# Mutating an antibody Fv against a Coopervirus vincenzo minor tail protein

The target is a minor tail protein from Coopervirus vincenzo, or possibly one domain of it.

Target sequence: MAAITYPAAAYFNPVTGNVWVQAADGPITRLRSAADKSDAYTAVGEAGLVRTGNWVPTYGPVVTATLATTKSVTVTITVPGDVQPLDVAERLEGLLPDGYTVTDSALVR

The binder is an antibody Fv, with a heavy chain (HC) and a light chain (LC).

Starting sequences: VH: EVQLVESGGGLIQPGGSLRLSCAASGLTISDYRMSWVRQAPGKGLEWVSVIFHDGSTLYADSVKGRFTISRDNSKNTLYLQMNSLRAEDTAVYYCARYGNVIDSWGQGTLVTVSS VL: DIQMTQSPSSLSASVGDRVTITCQASQDIYNHLNWYQQKPGKAPKLLIYDANNLETGVPSRFSGSGSGTDFTFTISSLQPEDIATYYCQQDLKSKLTFGQGTRLEIK

Here is the predicted structure of the unmutated complex.
Amino acid sequence: MAAITYPAAAYFNPVTGNVWVQAADGPITRLRSAADKSDAYTAVGEAGLVRTGNWVPTYGPVVTATLATTKSVTVTITVPGDVQPLDVAERLEGLLPDGYTVTDSALVR
Amino acid sequence: EVQLVESGGGLIQPGGSLRLSCAASGLTISDYRMSWVRQAPGKGLEWVSVIFHDGSTLYADSVKGRFTISRDNSKNTLYLQMNSLRAEDTAVYYCARYGNVIDSWGQGTLVTVSS
Amino acid sequence: DIQMTQSPSSLSASVGDRVTITCQASQDIYNHLNWYQQKPGKAPKLLIYDANNLETGVPSRFSGSGSGTDFTFTISSLQPEDIATYYCQQDLKSKLTFGQGTRLEIK
């Protein structure tokens, strides 16, 4: 997914199924299509975006939701061989400052 | 002004078939989702079916396999083909425009399924 | 499927009374809850969408509140023309569901 310039909002057209993200002065970033408002919430979350609001009408049939200003980074950590990725994620989450979230952990191959 | 006018209702025996029509004016039905909602006499509203912008469809479990929603964009008309009708299908059938929300309804057409 | 449960099933009130109808969803539907009015022999009419937004042309005595699973519809001062059955309806998911309805009568 292309980098998003914040502040930005998510958009969903229930009639067409289109889901996208747009910054005020930025380009449109398309997400996967959604069958309904529930699936559109899921599509936004799958893209790694964090909503701060629910779908609200904006123009025509289109609804919009505000997004938190977040960025995602990937780090690689070398651990002893008996350490599982989930254990690292849980421990790391306990050490991070407020406002940081661990969203995934996996073995690097 | 948006107007939705249903027709094709009537009395039919169980196992029979009917086709309902909904003529639309003041809107282009292909620009919206279009839905059928029914109401048995003295009962509440029950969603029946929807047709999406791209022509895909979804049905309530109670009618799936027996009812078919369709449209003719050149006639600006929505249809509901009802087969294998049962007594519990007796209802007033409403045609509805479904944008973000259902915001326009026809006045309905009565279907009575009785021996 | 999402079940919608309205309370009460029927209610009788005097002109000028404050009337409250509740609607409970079987799961979180955020604010994606609409209210419809149906007068006897007529088609339903949209009053409130997305829990608390008044549809154009609807009198301001009608209002809605709530989110999640618990929603409230209010008539601040009941009028004689408000005799109707009221329905809540979720549109979070494509398989739409309605509450069973609340019949409102004037004493």
């Amino acid at each position: 997914m292309a980098a998003i310039t914040y502040p930005a909002a998510a958009y969903f057209n229930p009639v067409t199924g289109n889901v996208w993200v747009q910054a005020a002065d930025g380009p449109i970033t398309r997400l996967r299509s959604a069958a309904d408002k529930s699936d559109a919430y899921t599509a936004v979350g799958e893209a790694g975006l964090v909503r701060t609001g629910n779908w609200v009408p904006t123009y025509g049939p289109v609804v919009t939701a505000t997004l938190a200003t977040t960025k995602s980074v990937t780090v690689t950590i070398t651990v002893p061989g008996d350490v599982q990725p989930l254990d690292v994620a849980e421990r790391l989450e306990g050490l991070l400052p407020d406002g940081y979230t661990v969203t995934d952990s996996a073995l690097v191959r | 002004e948006v107007q939705l006018v249903e027709s094709g209702g009537g009395l039919i025996q169980p196992g029979g078939s009917l086709r309902l029509s909904c003529a639309a004016s003041g809107l282009t039905i292909s620009d919206y989702r279009m839905s059928w909602v029914r109401q048995a006499p003295g009962k509440g509203l029950e969603w029946v079916s929807v047709i999406f912008h791209d022509g895909s469809t979804l049905y309530a479990d109670s009618v799936k396999g027996r009812f078919t929603i369709s449209r003719d964009n050149s006639k600006n008309t929505l249809y509901l083909q009802m087969n294998s009708l049962r007594a519990e299908d007796t209802a007033v059938y409403y045609c509805a425009r479904y944008g973000n929300v259902i915001d326009s309804w026809g006045q309905g057409t009565l279907v009575t399924v009785s021996s | 499927d999402i079940q919608m449960t309205q309370s009460p099933s029927s209610l009788s009130a005097s002109v000028g009374d404050r009337v409250t109808i509740t609607c409970q969803a079987s799961q979180d539907i955020y604010n994606h809850l609409n209210w419809y009015q149906q007068k006897p022999g007529k088609a339903p009419k949209l009053l409130i969408y997305d829990a608390n937004n008044l549809e154009t042309g609807v009198p301001s005595r009608f209002s809605g509140s709530g989110s999640g699973t618990d929603f409230t519809f209010t008539i601040s001062s009941l009028q004689p023309e408000d005799i109707a059955t009221y329905y809540c309806q979720q549109d979070l998911k494509s398989k739409l569901t309605f509450g069973q309805g609340t019949r409102l009568e004037i004493k």

The site comprises helical residues K37, S38 and Y41, strand residues P57 and V63, and loop residues P14, V15, T16, A35, D36, R51, N54, W55 and P61. Target residues carry no prefix here, while binder residues are marked HC or LC. Numbering runs sequentially along each chain and follows no antibody scheme.

All structures and outcomes come from computation, and none is measured. Each trial mutates the best design so far, called the parent, and is compared with it.

## Trial 1: LC L92G/K93Y

LC L92G/K93Y is computed to be unfavorable. In the parent's CDR-L3, LC L92 forms backbone-to-backbone hydrogen bonds with K37 and S38 and rests against both and Y41, while LC K93 touches S38. The variant cannot be placed reliably, so its contacts are unknown. Glycine removes a side chain and loosens the backbone, which may unsettle this pairing, though the new tyrosine could also contribute.

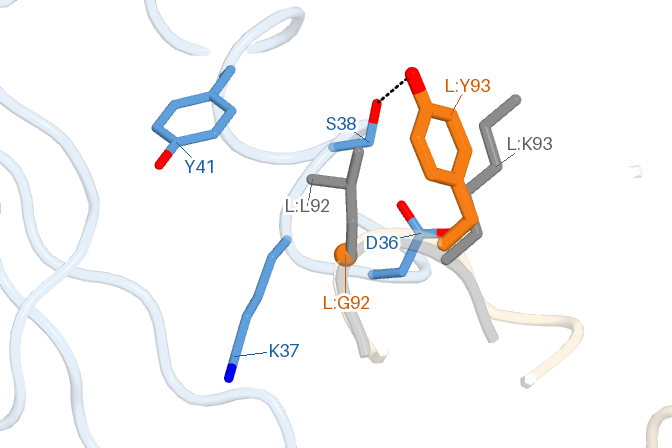
LC L92G/K93Y near D36, K37, S38 and Y41, with old side chains in gray, new ones in orange and target residues in blue. In every panel, a dashed line is a polar contact in that particular model; the text goes by what most predictions agree on, which may be fewer bonds.

## Trial 2: LC L92F/K93T

LC L92F/K93T brings a large predicted loss. The same positions beside S38 now receive an aromatic ring and a short, β-branched side chain, and no dependable binding mode emerges. Threonine may fit the loop less well than flexible lysine, but this pair alone cannot separate the two effects.

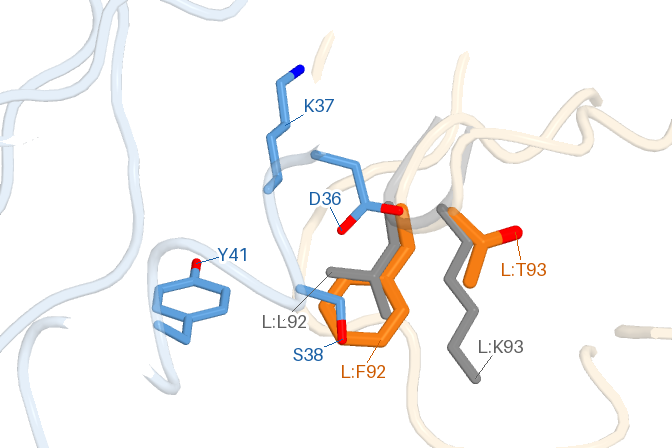
LC L92F/K93T laid onto the parent's pose, near D36, K37, S38 and Y41.

## Trial 3: LC D91L/L92K

LC D91L/L92K is predicted to destabilize the complex severely. LC D91 forms a salt bridge with K37, which leucine cannot do, and lysine at LC 92 puts a positive charge where leucine lay against K37. The variant's placement is uncertain, but losing an opposite charge while adding a like one is a plausible cause.

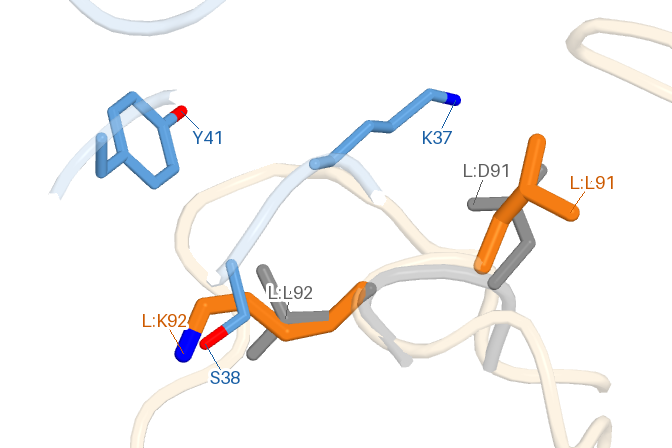
LC D91L/L92K laid onto the parent's pose, beside K37, S38 and Y41.

## Trial 4: HC F52R/LC L92F

With HC F52R/LC L92F, the modelled interface improves, and this design becomes the parent. LC F92 keeps leucine's backbone hydrogen bonds and its contacts with K37, S38 and Y41, perhaps offering Y41 a broader surface. In CDR-H2, HC R52 only grazes A35, as the phenylalanine did. Elsewhere, LC N31 gains a hydrogen bond to the W55 backbone.

Neither mutation can take sole credit. Still, LC L92F also appears in trial 2, so the contrasting outcomes point to its partners: LC K93T may hurt, HC F52R may help, or both.

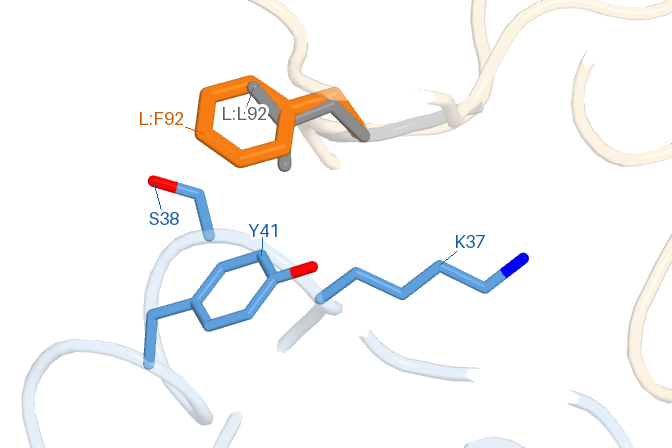
LC L92F beside K37, S38 and Y41.

## Trial 5: HC Y32W/G99V

HC Y32W/G99V is expected to be a much weaker binder. HC Y32 in CDR-H1 brushes V15, and HC G99 in CDR-H3 lies at the fringe of P14, V15 and P61. Both mutations add bulk, and the variant has no trustworthy pose. Light contact need not mean spare room, and glycine may allow a loop shape that valine resists.

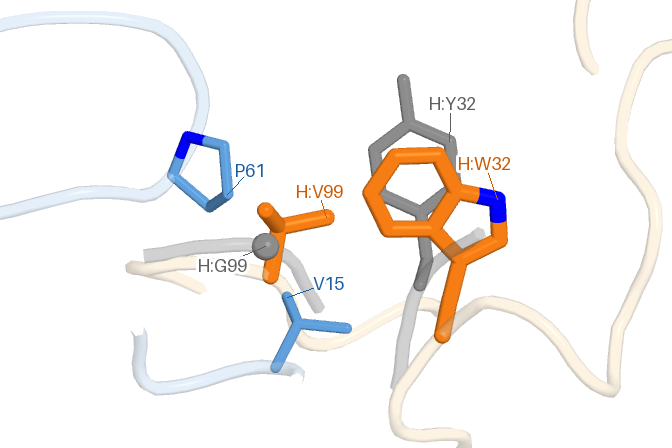
HC Y32W/G99V near V15 and P61.

## Trial 6: LC Y30K/L33V

The modelled interface deteriorates with LC Y30K/L33V. In CDR-L1, LC K30 preserves tyrosine's contacts with Y41 and N54 but brings a positive charge close to R51. LC 33 has no consistent target contact as either leucine or valine.

Elsewhere, HC N100 loses its backbone hydrogen bond to K37, LC F92 loses its packing with K37, and LC K93 leaves S38. Charge repulsion could contribute, as could a shift in the loop when its inward-facing leucine shrinks.

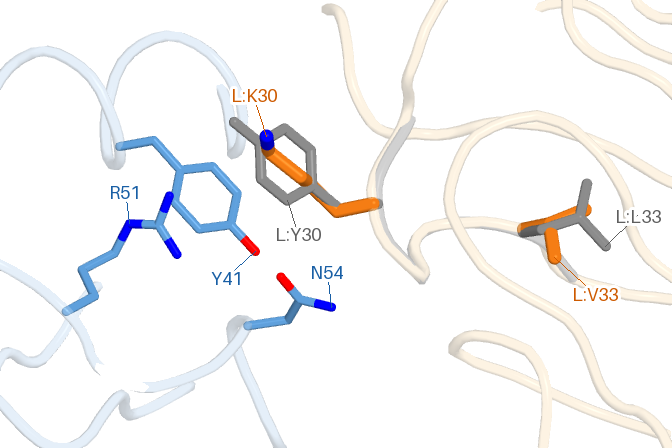
LC Y30K/L33V with Y41, R51 and N54.

## Trial 7: HC R33I/LC F92Y

HC R33I/LC F92Y is computed to be strongly unfavorable. Isoleucine replaces the long arginine lying against P14 and V15, while tyrosine adds a hydroxyl to the ring beside K37, S38 and Y41. The prediction settles on no clear arrangement. Shorter reach on the HC side or a poorly accommodated hydroxyl on the LC side could be responsible.

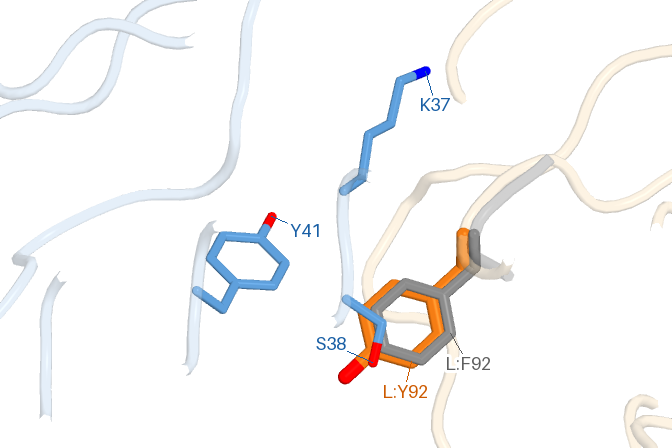
LC F92Y beside K37, S38 and Y41.

## Trial 8: HC D31T/LC D91R

A large loss is predicted for HC D31T/LC D91R. HC D31 only skims V15, whereas LC D91 is a salt-bridge partner of K37. With no reliable model of the variant, the cause must be inferred. The charge reversal is the likelier one, since arginine would repel the lysine that aspartate attracts.

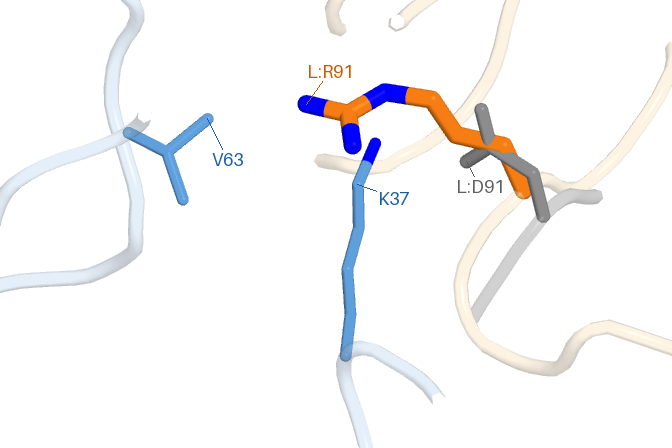
LC D91R laid onto the parent's pose, near K37 and V63.

## Trial 9: HC D31L/LC Y30T

HC D31L/LC Y30T is predicted to destabilize the complex. HC L31 remains at the edge of V15, so its added hydrophobicity buys no evident contact. LC T30 scarcely reaches Y41 and N54, which tyrosine touched firmly. The LC N31 hydrogen bond to W55 and the LC F92 packing with K37 also disappear. This suggests that LC 30 needs a longer side chain than threonine.

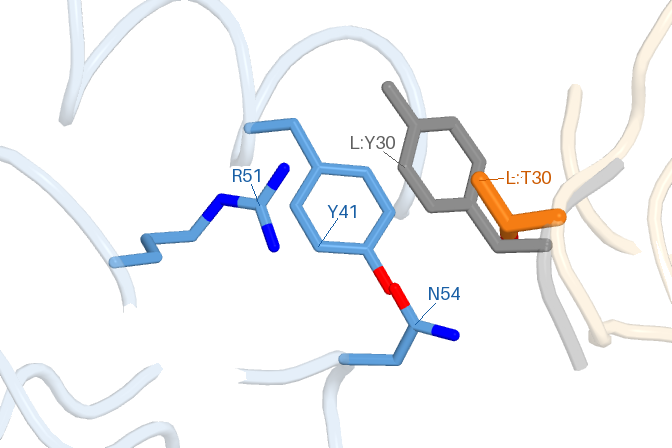
LC Y30T near Y41, R51 and N54.

## Trial 10: HC R33T/G99M

For HC R33T/G99M, the modelled interface deteriorates sharply, and the binder's position becomes uncertain. Threonine shortens the side chain that meets P14 and V15, while methionine adds bulk near those residues and P61. Either could disturb the fit against this loop, echoing trials 7 and 5, respectively.

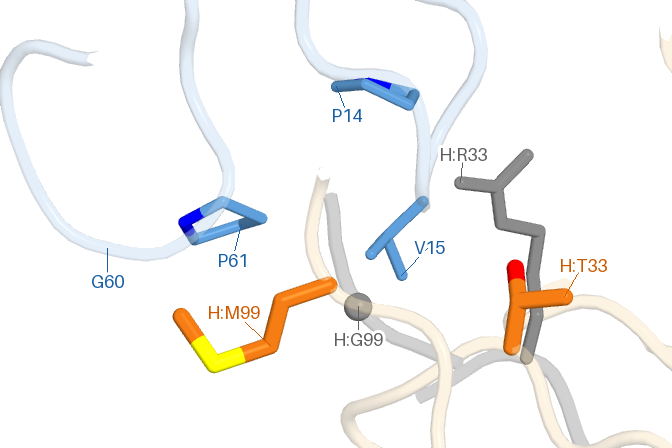
HC R33T/G99M near P14, V15, G60 and P61.

## Trial 11: HC D31E/N100D

HC D31E/N100D is computed to be highly unfavorable. The parent's HC N100 hydrogen-bonds to K37 through both backbone and side chain, and sits against P61. An aspartate might seem a natural partner for K37, yet the variant finds no convincing pose. Burying another charge near LC D91 may cost more than it returns, although the lengthened HC 31 side chain near V15 could also matter.

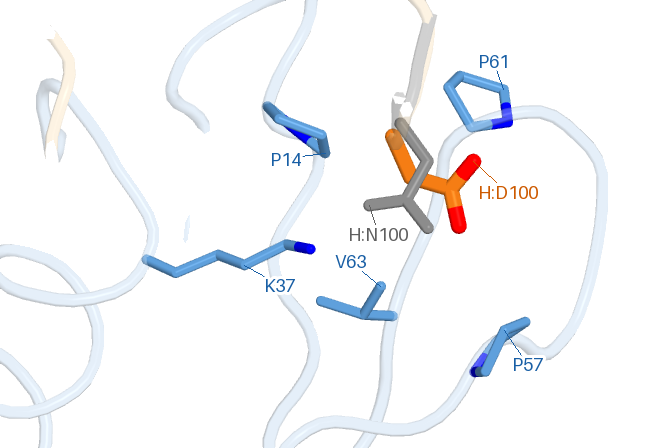
HC N100D among P14, K37, P57, P61 and V63.

## Trial 12: LC N31F/F92T

LC N31F/F92T is expected to bind far more weakly. LC N31 touches N54 and hydrogen-bonds to the W55 backbone, a bond that a phenylalanine side chain cannot make. Threonine at LC 92 offers much less hydrophobic surface to K37, S38 and Y41. The new contacts cannot be modelled reliably, but both mutations plausibly remove something useful.

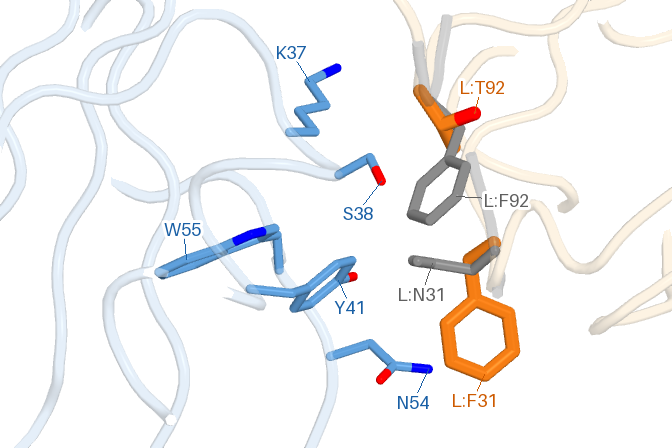
LC N31F/F92T near K37, S38, Y41, N54 and W55.

## Trial 13: LC Y30K/E55Q

LC Y30K/E55Q yields a predicted gain and becomes the new parent. As in trial 6, LC K30 lies against Y41 and N54 with its charge near R51. LC 55, in CDR-L2, makes no lasting target contact before or after losing its charge, and LC F92 gives up its packing with K37. These contacts do not explain the gain.

Trials 6 and 13 share a parent and LC Y30K, so LC E55Q is the better companion mutation than LC L33V. Lysine at LC 30 is evidently tolerated despite R51, but whether it helps is unresolved.

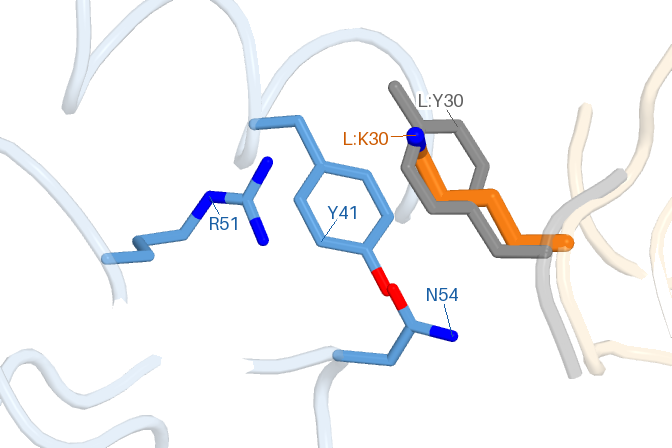
LC Y30K beside Y41, R51 and N54.

## Trial 14: HC R33M/LC F92L

HC R33M/LC F92L gives a predicted loss. In the current parent, HC R33 hydrogen-bonds to the P14 backbone. Methionine keeps the contacts with P14 and V15 but not that bond, which HC R52 now supplies. LC L92 retains the contacts with S38 and Y41 and restores packing and backbone bonding with K37.

HC N100 gains a hydrogen bond to the P61 backbone and a contact with V63, but loses its side-chain bond to K37. Also lost are the parent's salt bridge from LC D50 to K37 and the LC S94 bond to the A35 backbone. The lost polar interactions, particularly around K37, appear to outweigh the additions.

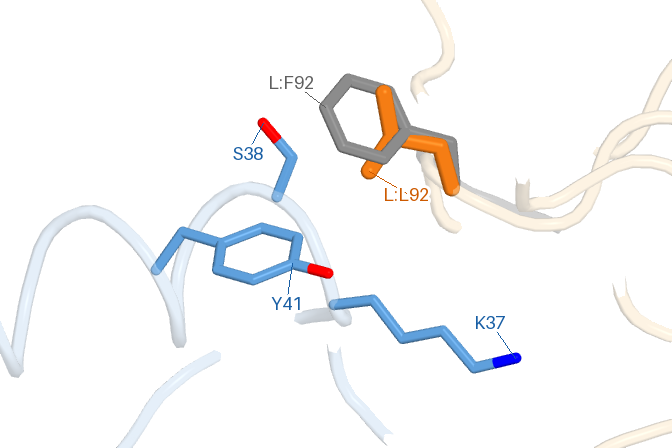
LC F92L beside K37, S38 and Y41.

## Trial 15: HC D31E/LC D91I

HC D31E/LC D91I is predicted to destabilize the complex greatly. Glutamate lengthens a side chain at the margin of V15, and isoleucine removes a charge partner of K37. No credible pose results. The lost salt bridge fits trials 3 and 8, though HC D31E also accompanies the large predicted loss in trial 11.

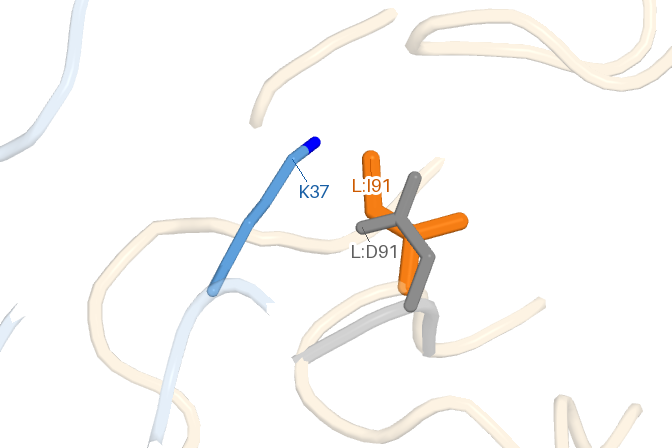
LC D91I laid onto the parent's pose, next to K37.

## Trial 16: HC R33V/LC D91E

With HC R33V/LC D91E, the modelled interface deteriorates substantially. HC V33 loses the hydrogen bond to P14 and makes only glancing contact with P14 and V15. LC E91 keeps the salt bridge to K37, but K37 loses its bridge to LC D50 and its side-chain bond from HC N100. LC K93 also leaves S38, while LC N31 gains a hydrogen bond to N54.

Keeping the charge at LC 91 is therefore not enough in this pair. Valine seems too short, and the longer glutamate may disturb the arrangement around K37.

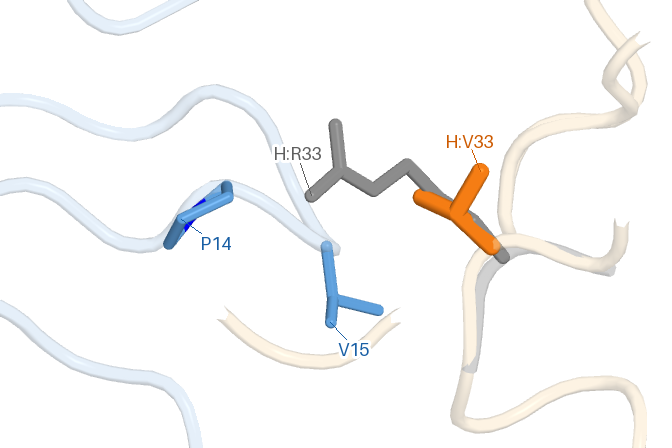
HC R33V near P14 and V15.

## Trial 17: HC Y32K/R33G

HC Y32K/R33G is computed to be very unfavorable, and its binding mode is unresolved. Lysine replaces the ring at the edge of V15, while glycine removes the whole side chain that bonds to P14 and lies against V15. That removal is a likely contributor, consistent with the other mutations at HC 33.

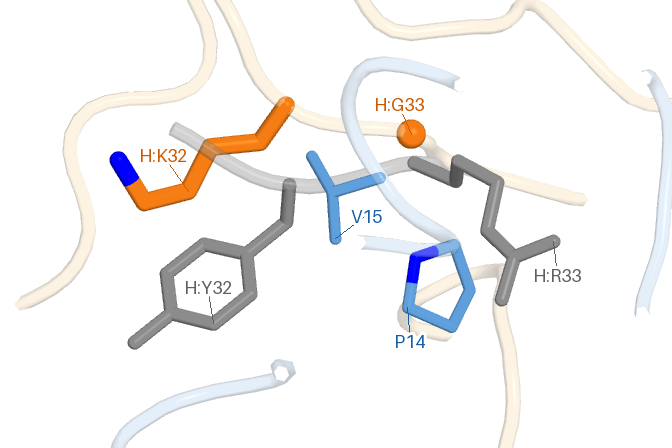
HC Y32K/R33G laid onto the parent's pose, near P14 and V15.

## The final design

The best design overall comes from trial 13 and carries HC F52R and LC Y30K/E55Q/L92F. Its interface is modelled with confidence, and it is expected to be a much stronger binder than the starting Fv.

Final sequences: VH: EVQLVESGGGLIQPGGSLRLSCAASGLTISDYRMSWVRQAPGKGLEWVSVIRHDGSTLYADSVKGRFTISRDNSKNTLYLQMNSLRAEDTAVYYCARYGNVIDSWGQGTLVTVSS VL: DIQMTQSPSSLSASVGDRVTITCQASQDIKNHLNWYQQKPGKAPKLLIYDANNLQTGVPSRFSGSGSGTDFTFTISSLQPEDIATYYCQQDFKSKLTFGQGTRLEIK

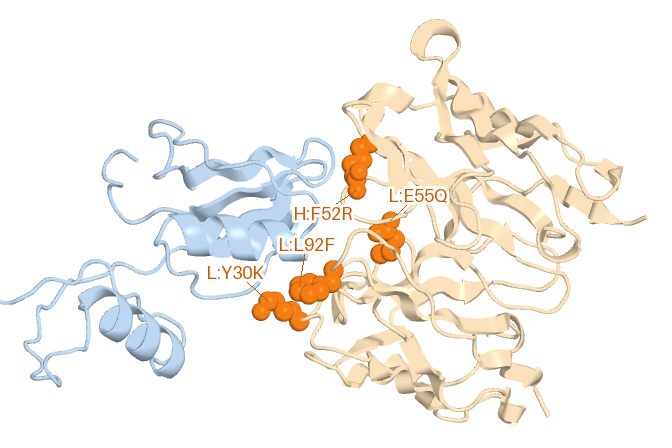
The final complex, with the target in pale blue, the binder in pale orange and side chains that differ from the start as orange spheres.

## What this target wants from a binder

Because every trial pairs two mutations, preferences at single positions remain inferences. The predictions favor surrounding K37 with aspartates at LC 50 and LC 91 and a neutral hydrogen-bonding asparagine at HC 100. Alongside, they favor a hydrophobic residue at LC 92, phenylalanine in the best design, that meets Y41 while its backbone pairs with S38.

On the P14 loop, they favor arginine at HC 33, which combines reach with hydrogen bonding, and glycine at nearby HC 99. Near Y41 and N54, they favor a long side chain at LC 30, either tyrosine or lysine, with asparagine at LC 31.

Other contacts in the best model are never mutated here: LC H32 with K37, Y41 and W55, LC S94 with A35 and D36, HC H53 with V15 and T16, and LC Y49 with P57. HC R52 and LC Q55 accompany predicted gains without a clear contact explanation.

The predictions disfavor designs that replace LC D91, shorten HC R33, enlarge HC G99, make HC 100 acidic, or put a small or positively charged residue at LC 92.